# Varying a nanobody against a fructose-specific IIA protein

A histidine on a strand of the target sits among helices and loops that offer a binder several hydrophobic side chains and two arginines. This site belongs to the fructose-specific IIA component of a phosphotransferase system (PTS) from Bacillota, and the binder is a nanobody (VHH). All structures and binding effects described here come from computation, not from measurement.

Target sequence: MEIIELFDESTMNLNLQGETKDQIIEEMVTLLDEGGVLADKDDYKKAIYAREEQSSTGLGFDIAIPHAKTAAVKTARVAFGKSDKGFDFGAEDGTKAHLIFMIAATDTDSNLHLQALATLSRNLIKADFRAKLLAANTAGEVMDVLKTL

Starting nanobody: EVQLVESGGGVVQPGGSLRLSCAASGFPFRYYLMSWVRQAPGKGPEWVSSIIGNNGDILYADSVKGRFTISRDNSKNTLYLQMNSLRPEDTALYYCARDTLSKEDVLEFFSGDHSSQGTLVTVSS

Folding the sequences together gives this model.
Amino acid sequence: MEIIELFDESTMNLNLQGETKDQIIEEMVTLLDEGGVLADKDDYKKAIYAREEQSSTGLGFDIAIPHAKTAAVKTARVAFGKSDKGFDFGAEDGTKAHLIFMIAATDTDSNLHLQALATLSRNLIKADFRAKLLAANTAGEVMDVLKTL
Amino acid sequence: EVQLVESGGGVVQPGGSLRLSCAASGFPFRYYLMSWVRQAPGKGPEWVSSIIGNNGDILYADSVKGRFTISRDNSKNTLYLQMNSLRPEDTALYYCARDTLSKEDVLEFFSGDHSSQGTLVTVSS
Repeated sequence: MEIIELFDESTMNLNLQGETKDQIIEEMVTLLDEGGVLADKDDYKKAIYAREEQSSTGLGFDIAIPHAKTAAVKTARVAFGKSDKGFDFGAEDGTKAHLIFMIAATDTDSNLHLQALATLSRNLIKADFRAKLLAANTAGEVMDVLKTL
Repeated sequence: EVQLVESGGGVVQPGGSLRLSCAASGFPFRYYLMSWVRQAPGKGPEWVSSIIGNNGDILYADSVKGRFTISRDNSKNTLYLQMNSLRPEDTALYYCARDTLSKEDVLEFFSGDHSSQGTLVTVSS
């Protein structure tokens, strides 16, 4: 499965309003739930927090990639979020993030979320890739950038 | 140039332990998924374990779960595999690999010209 197949415009929000980690997680989980991919919103949110308790999913470089694999996901998806103001996602250097990818993986594919995380991480360290995402103004423009993955 | 150098193999009795190391250079190690893969004499290649990030995202083959622990030290660009409760079927040449997760990735790794010699683990009484 190509990573682009995990993205959909219905699970993108280019105008996140949250400023704290909890607010951003709620917005992103709600985005996935409204996109129809969660069997249980609350159980998915619990899985996200359980993973965050192990170690921060703030990548650095203005980016967070929270992720969970759970039976509460019925359709694998990566939600995309962007905030012009930035938000706190617990990065070890204390900096705010402006981009977030939330990975929702079903419990039937044992390595899908790791594949997505690896692909995103090695591309998101590239400054020009990040700049294109930050400059995008529509979900369609975000999809165009993601197709280069 | 990407370089991966494995060490720590040896001969141990069944039930014994070994710790493998893999020194990495030539790429931004901390951002890459890293794996241990192995090939026993006369057998097909096998994925063993993968890790990404600092230590929160780990996957094991069913054959090694509970016995092997993968880890990494990103400040030293080093990947580790702690192998406990070793069995004769764990005898193999072990390699560290970058971005090697799928069965197709493993087959490609072993059919190509990989840059490392691996480290040999022999479990025998």

Residues are numbered sequentially along each chain, not by an antibody scheme. In the starting model, binder D57 meets that histidine, H67, and pairs with target R51, while binder D99 pairs with target R122. Binder L33, I52 and L101 lie along the target stretch from N111 to A118.

## 1. N55->Q/L101->T

The first candidate lengthens binder N55, which only grazes target S55, and puts a small polar residue at binder L101, which rests against target N111 and Q115. The pair is predicted to be deleterious, so the starting design stays.

Q55 finds no lasting partner, while T101 makes a backbone hydrogen bond with N111 and another hydrogen bond with Q115. These bonds may be a poor trade for leucine's packing, although the two substitutions cannot be judged separately.

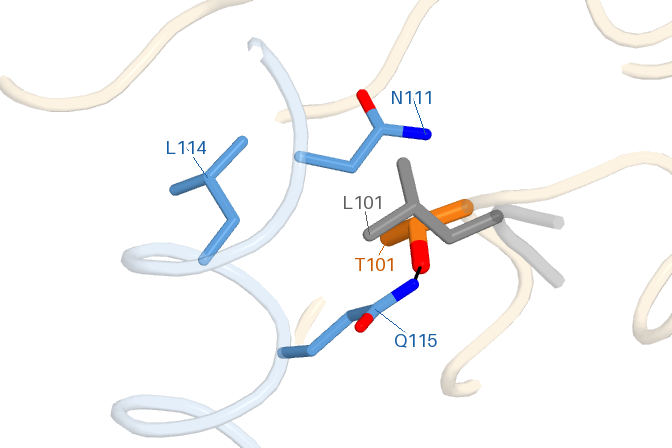
L101->T beside target N111, L114 and Q115, with the old side chain in gray, the new one in orange and target residues in blue. These views use one predicted model apiece and draw its polar contacts as dashes; the text counts only contacts that most of the models share.

## 2. Y31->V/I52->N

Binder Y31 lies against a hydrophobic patch of target L59, F61 and I125, and binder I52 covers target L117 and A118. With valine and asparagine in their places, the modelled interaction gets much weaker, and the candidate is dropped.

The nanobody can no longer be placed reliably, so there are no new contacts to read. A polar amide facing a nonpolar helix surface is a plausible cause, but this candidate alone cannot assign the blame.

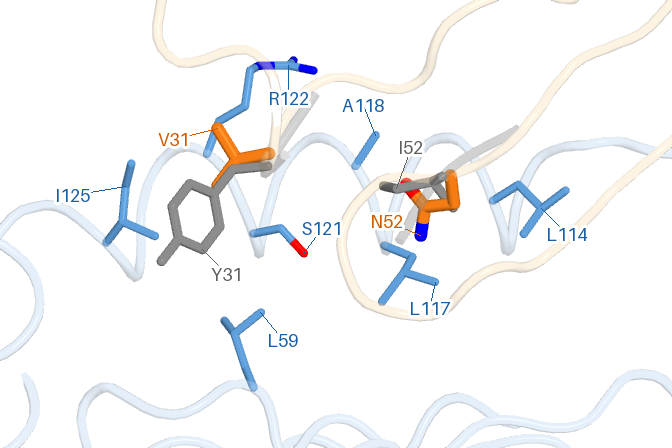
Y31->V/I52->N with nearby target residues, including L59, L117, A118 and I125.

## 3. L101->F

An aromatic ring replaces binder L101, the leucine next to target N111 and Q115. This substitution is predicted to be neutral and is not carried forward.

F101 keeps both contacts and also reaches target L114. The position seems to have room for a larger hydrophobic group without rewarding the extra bulk.

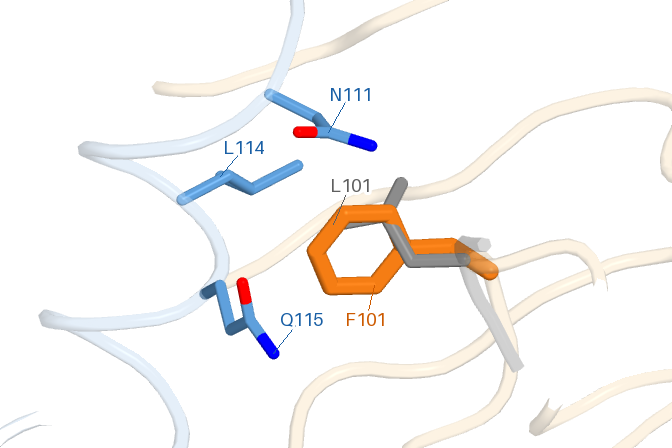
L101->F with target N111, L114 and Q115.

## 4. Y31->V

Here valine alone replaces binder Y31, removing the ring that touches target L59, F61 and I125. Expected affinity is about the same, and tyrosine stays.

V31 contacts only I125, so the ring's wider reach appears dispensable in this setting. By inference, the large loss in candidate 2 comes from I52->N, either alone or in combination with the valine.

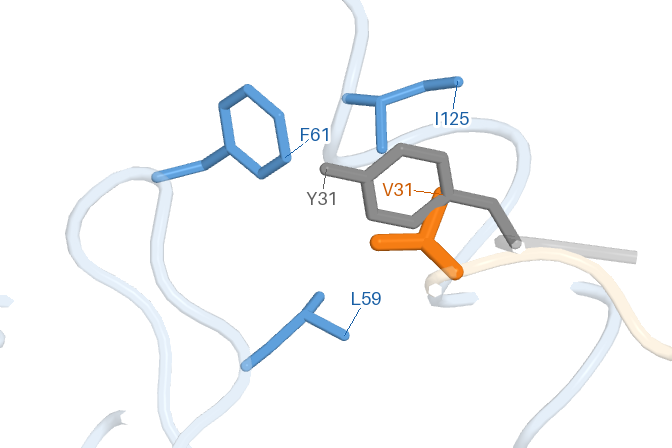
Y31->V with target L59, F61 and I125.

## 5. N55->D

Binder N55, in glancing contact with target S55, becomes an aspartate of similar shape but negative charge. The modelled interaction is essentially unchanged, and the starting design remains the best design so far.

D55 has no persistent contact with the target. A side chain at the rim can probably stay hydrated, making its charge of little consequence.

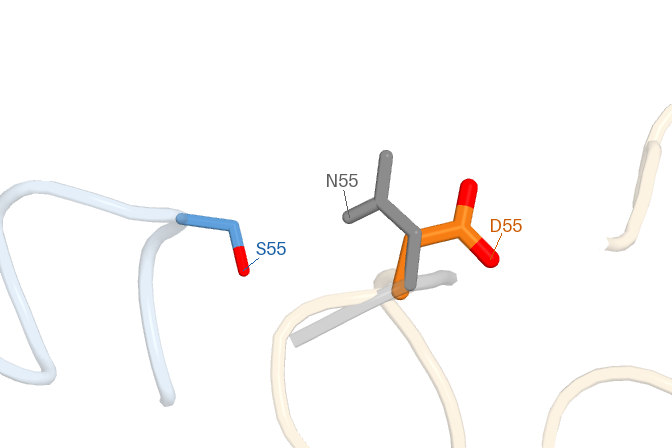
N55->D with target S55.

## 6. D57->I

Binder D57 forms a salt bridge with target R51, hydrogen-bonds to H67, and lies against both H67 and L114. Exchanging it for isoleucine is predicted to destabilize the complex severely, so aspartate is retained.

The variant has no trustworthy bound arrangement. Isoleucine can neither balance the arginine's charge nor offer the histidine a side-chain hydrogen bond, which likely accounts for the loss.

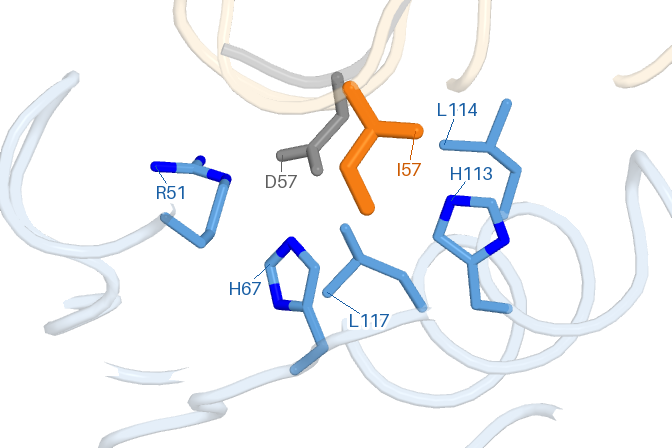
D57->I, laid onto the earlier design's pose, with target R51, H67, H113, L114 and L117.

## 7. D57->G

This candidate removes the side chain of binder D57, the partner of target R51 and H67. The substitution is expected to reduce affinity sharply and is set aside.

Again, no dependable binding geometry emerges. Glycine cannot crowd its neighbours, so bulk alone does not explain both results at this position. What the two variants share is a missing carboxylate, which suggests that this group anchors the nanobody.

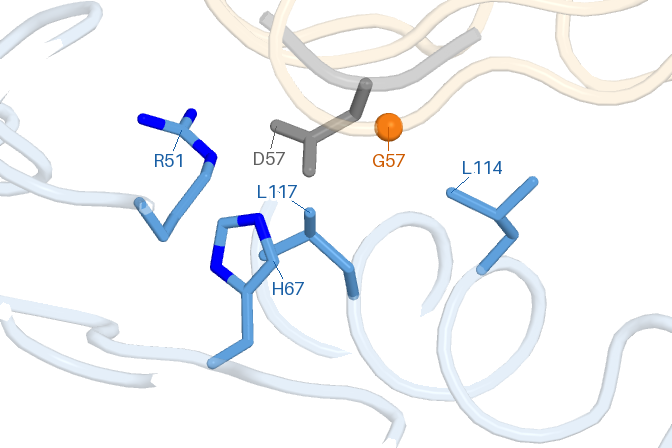
D57->G with target R51, H67, L114 and L117.

## 8. T100->V

Binder T100, in the third antigen-binding loop, has no sustained contact with the target, and valine swaps its hydroxyl for a methyl group. The change is predicted to be beneficial, and this candidate becomes the best design so far.

V100 makes no steady contact either, so the contacts do not explain the gain. It may influence the shape of the loop that presents its neighbours, binder D99 and L101.

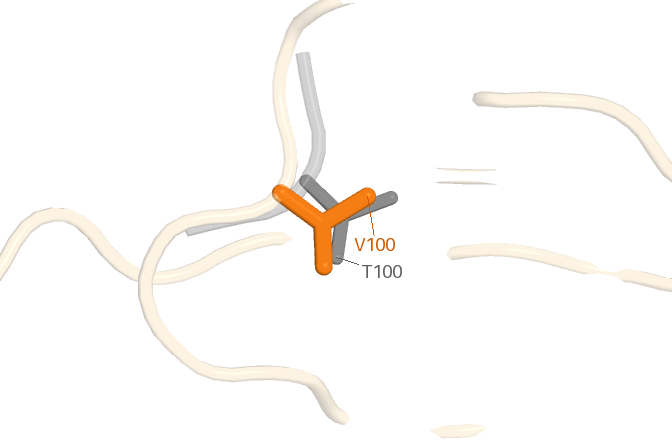
T100->V, with no target residue near enough to be drawn.

## 9. L101->Q

In the design carrying V100, binder L101 sits against target N111, L114 and Q115. When glutamine takes its place, the modelled interaction gets weaker, so leucine is kept.

Q101 hydrogen-bonds to N111 but gives up the packing. A polar group must shed water to form such a bond, so the net return is probably smaller than that from burying leucine.

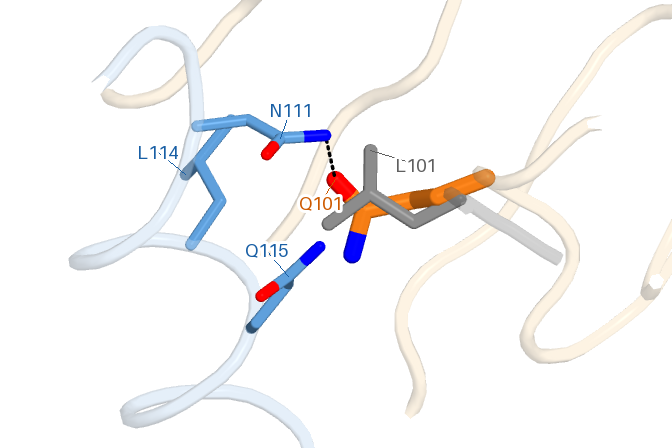
L101->Q with target N111, L114 and Q115.

## 10. Y31->F/L101->G

Binder Y31, beside target L59, F61 and I125, loses its hydroxyl, while binder L101 loses the whole side chain that meets target N111, L114 and Q115. Together the substitutions are predicted to be strongly deleterious, and neither is adopted.

F31 touches the same three residues as tyrosine, whereas G101 only brushes N111 and Q115. Lost packing and a more flexible loop make glycine the likelier cause, though neither change is tested alone.

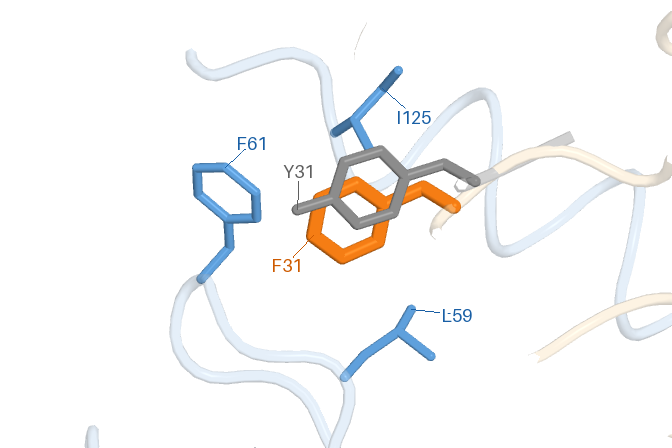
Y31->F with target L59, F61 and I125.

## 11. L101->M

Methionine offers an unbranched hydrophobic chain in place of binder L101, which contacts target N111, L114 and Q115. It is expected to reduce affinity, leaving the best design so far as it is.

M101 still meets N111 and L114 but no longer Q115. Hydrophobicity alone appears insufficient here: a flexible chain may fit this surface less well and cost more to hold still.

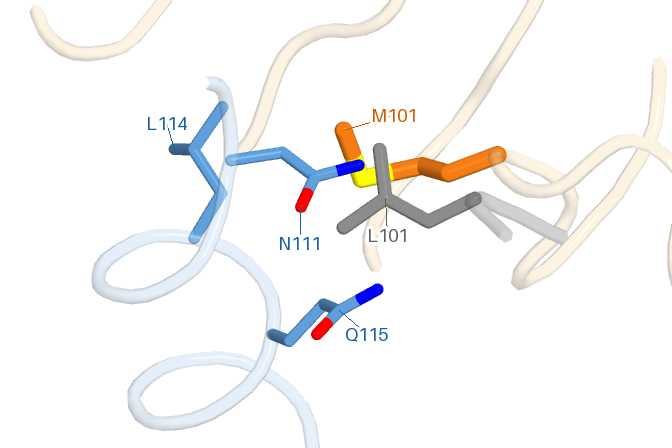
L101->M with target N111, L114 and Q115.

## 12. Y31->I

Isoleucine replaces binder Y31 on the patch formed by target L59, F61 and I125. The substitution is predicted to destabilize the complex and is not kept.

I31 reaches all three residues, and binder R30 even gains a hydrogen bond to the backbone of target L59. These contacts leave the loss unexplained, particularly as the similar valine is tolerated in the starting design.

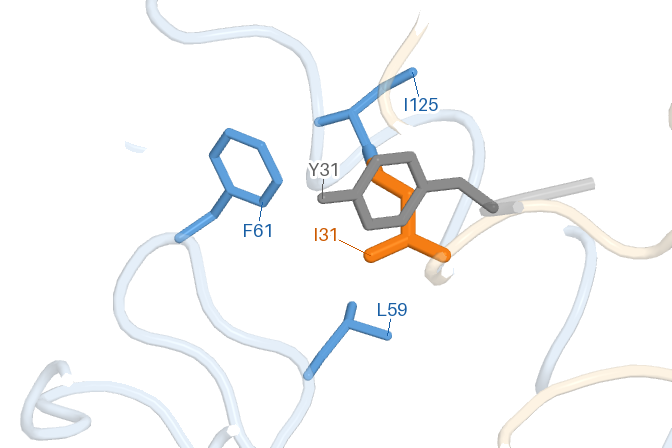
Y31->I with target L59, F61 and I125.

## 13. G56->V

Binder G56, next to D57, has no side chain and no regular partner on the target. With valine there, the modelled interaction gets much stronger, and V56 joins V100 in the best design so far.

V56 nestles against target R51 and Q54. Elsewhere, binder N54 gains a hydrogen bond to target S55, and binder L33 picks up a contact with target L114 as D57 loses its own. Valine probably fills unused space along the nonpolar stems of the arginine and glutamine, and it may also steady the loop carrying D57.

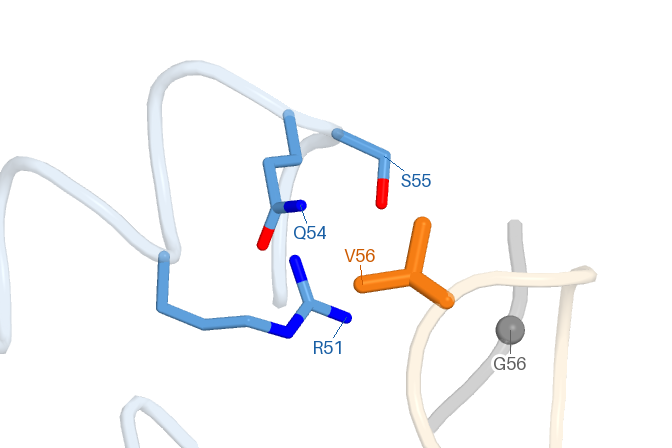
G56->V with target R51, Q54 and S55.

## 14. L101->I

Binder L101, still against target N111, L114 and Q115, becomes its isomer, with the branch closer to the backbone. The predicted effect is neutral, so leucine remains.

I101 preserves all three contacts. Like phenylalanine, and unlike methionine, it packs against Q115, which suggests that nonpolar coverage of that residue matters more than the exact side chain.

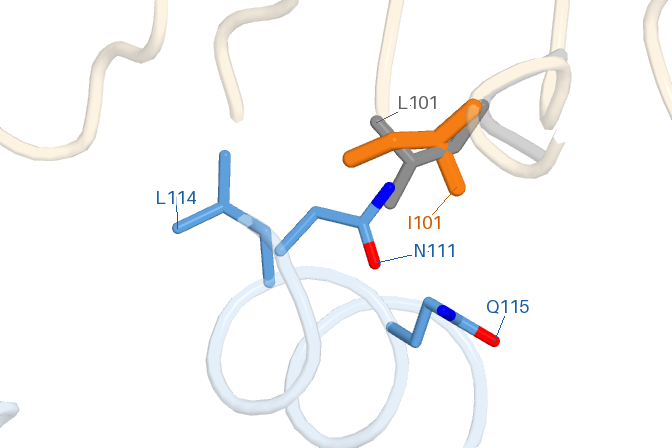
L101->I with target N111, L114 and Q115.

## 15. Y32->F/S102->T

Binder Y32, which leans on target R122, loses its hydroxyl, and binder S102, only just in reach of target N111, gains a methyl group. The combination is expected to enhance affinity, and both substitutions are carried forward.

F32 keeps the R122 contact and adds target I125, while T102 settles against target Q115. Each plausibly extends the packing along the helix, but either or both could be responsible.

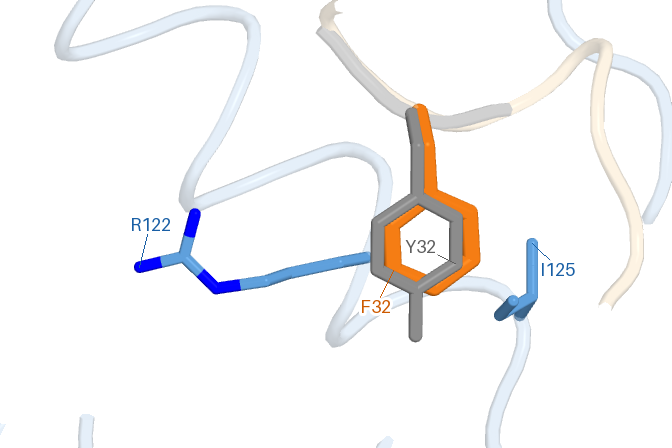
Y32->F with target R122 and I125.

## The resulting design and what the target favors

The best design overall is candidate 15, which carries Y32->F/G56->V/T100->V/S102->T relative to the start. It is predicted to bind far more strongly than the starting nanobody, and its interface is modelled with confidence.

Final nanobody: EVQLVESGGGVVQPGGSLRLSCAASGFPFRYFLMSWVRQAPGKGPEWVSSIIGNNVDILYADSVKGRFTISRDNSKNTLYLQMNSLRPEDTALYYCARDVLTKEDVLEFFSGDHSSQGTLVTVSS

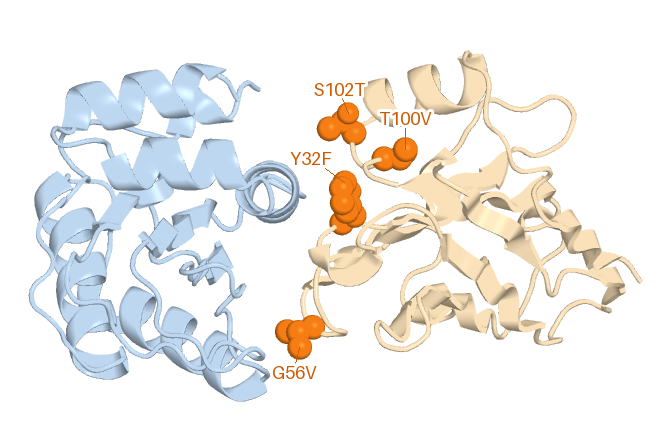
The whole final complex, with the target in pale blue, the binder in pale orange and the side chains that differ from the start as orange spheres.

The predictions favor an aspartate at binder position 57, facing target R51 and H67, with a compact hydrophobic residue such as valine at 56 to cover R51 and Q54. At binder position 101 they favor leucine, isoleucine or phenylalanine against target N111, L114 and Q115. Valine at binder position 100 helps without a steady contact, and F32 and T102 help as a pair.

Binder I52 probably needs to stay nonpolar over target L117 and A118. Tyrosine suits binder position 31, where valine is tolerated but isoleucine is not. The final model also has salt bridges from binder D99 to target R122 and from binder R30 to target E92, though no candidate tests them.

The predictions argue against removing the carboxylate at binder position 57, and against giving up the packing at 101 for a polar, very small or flexible residue, even when a new hydrogen bond comes with it.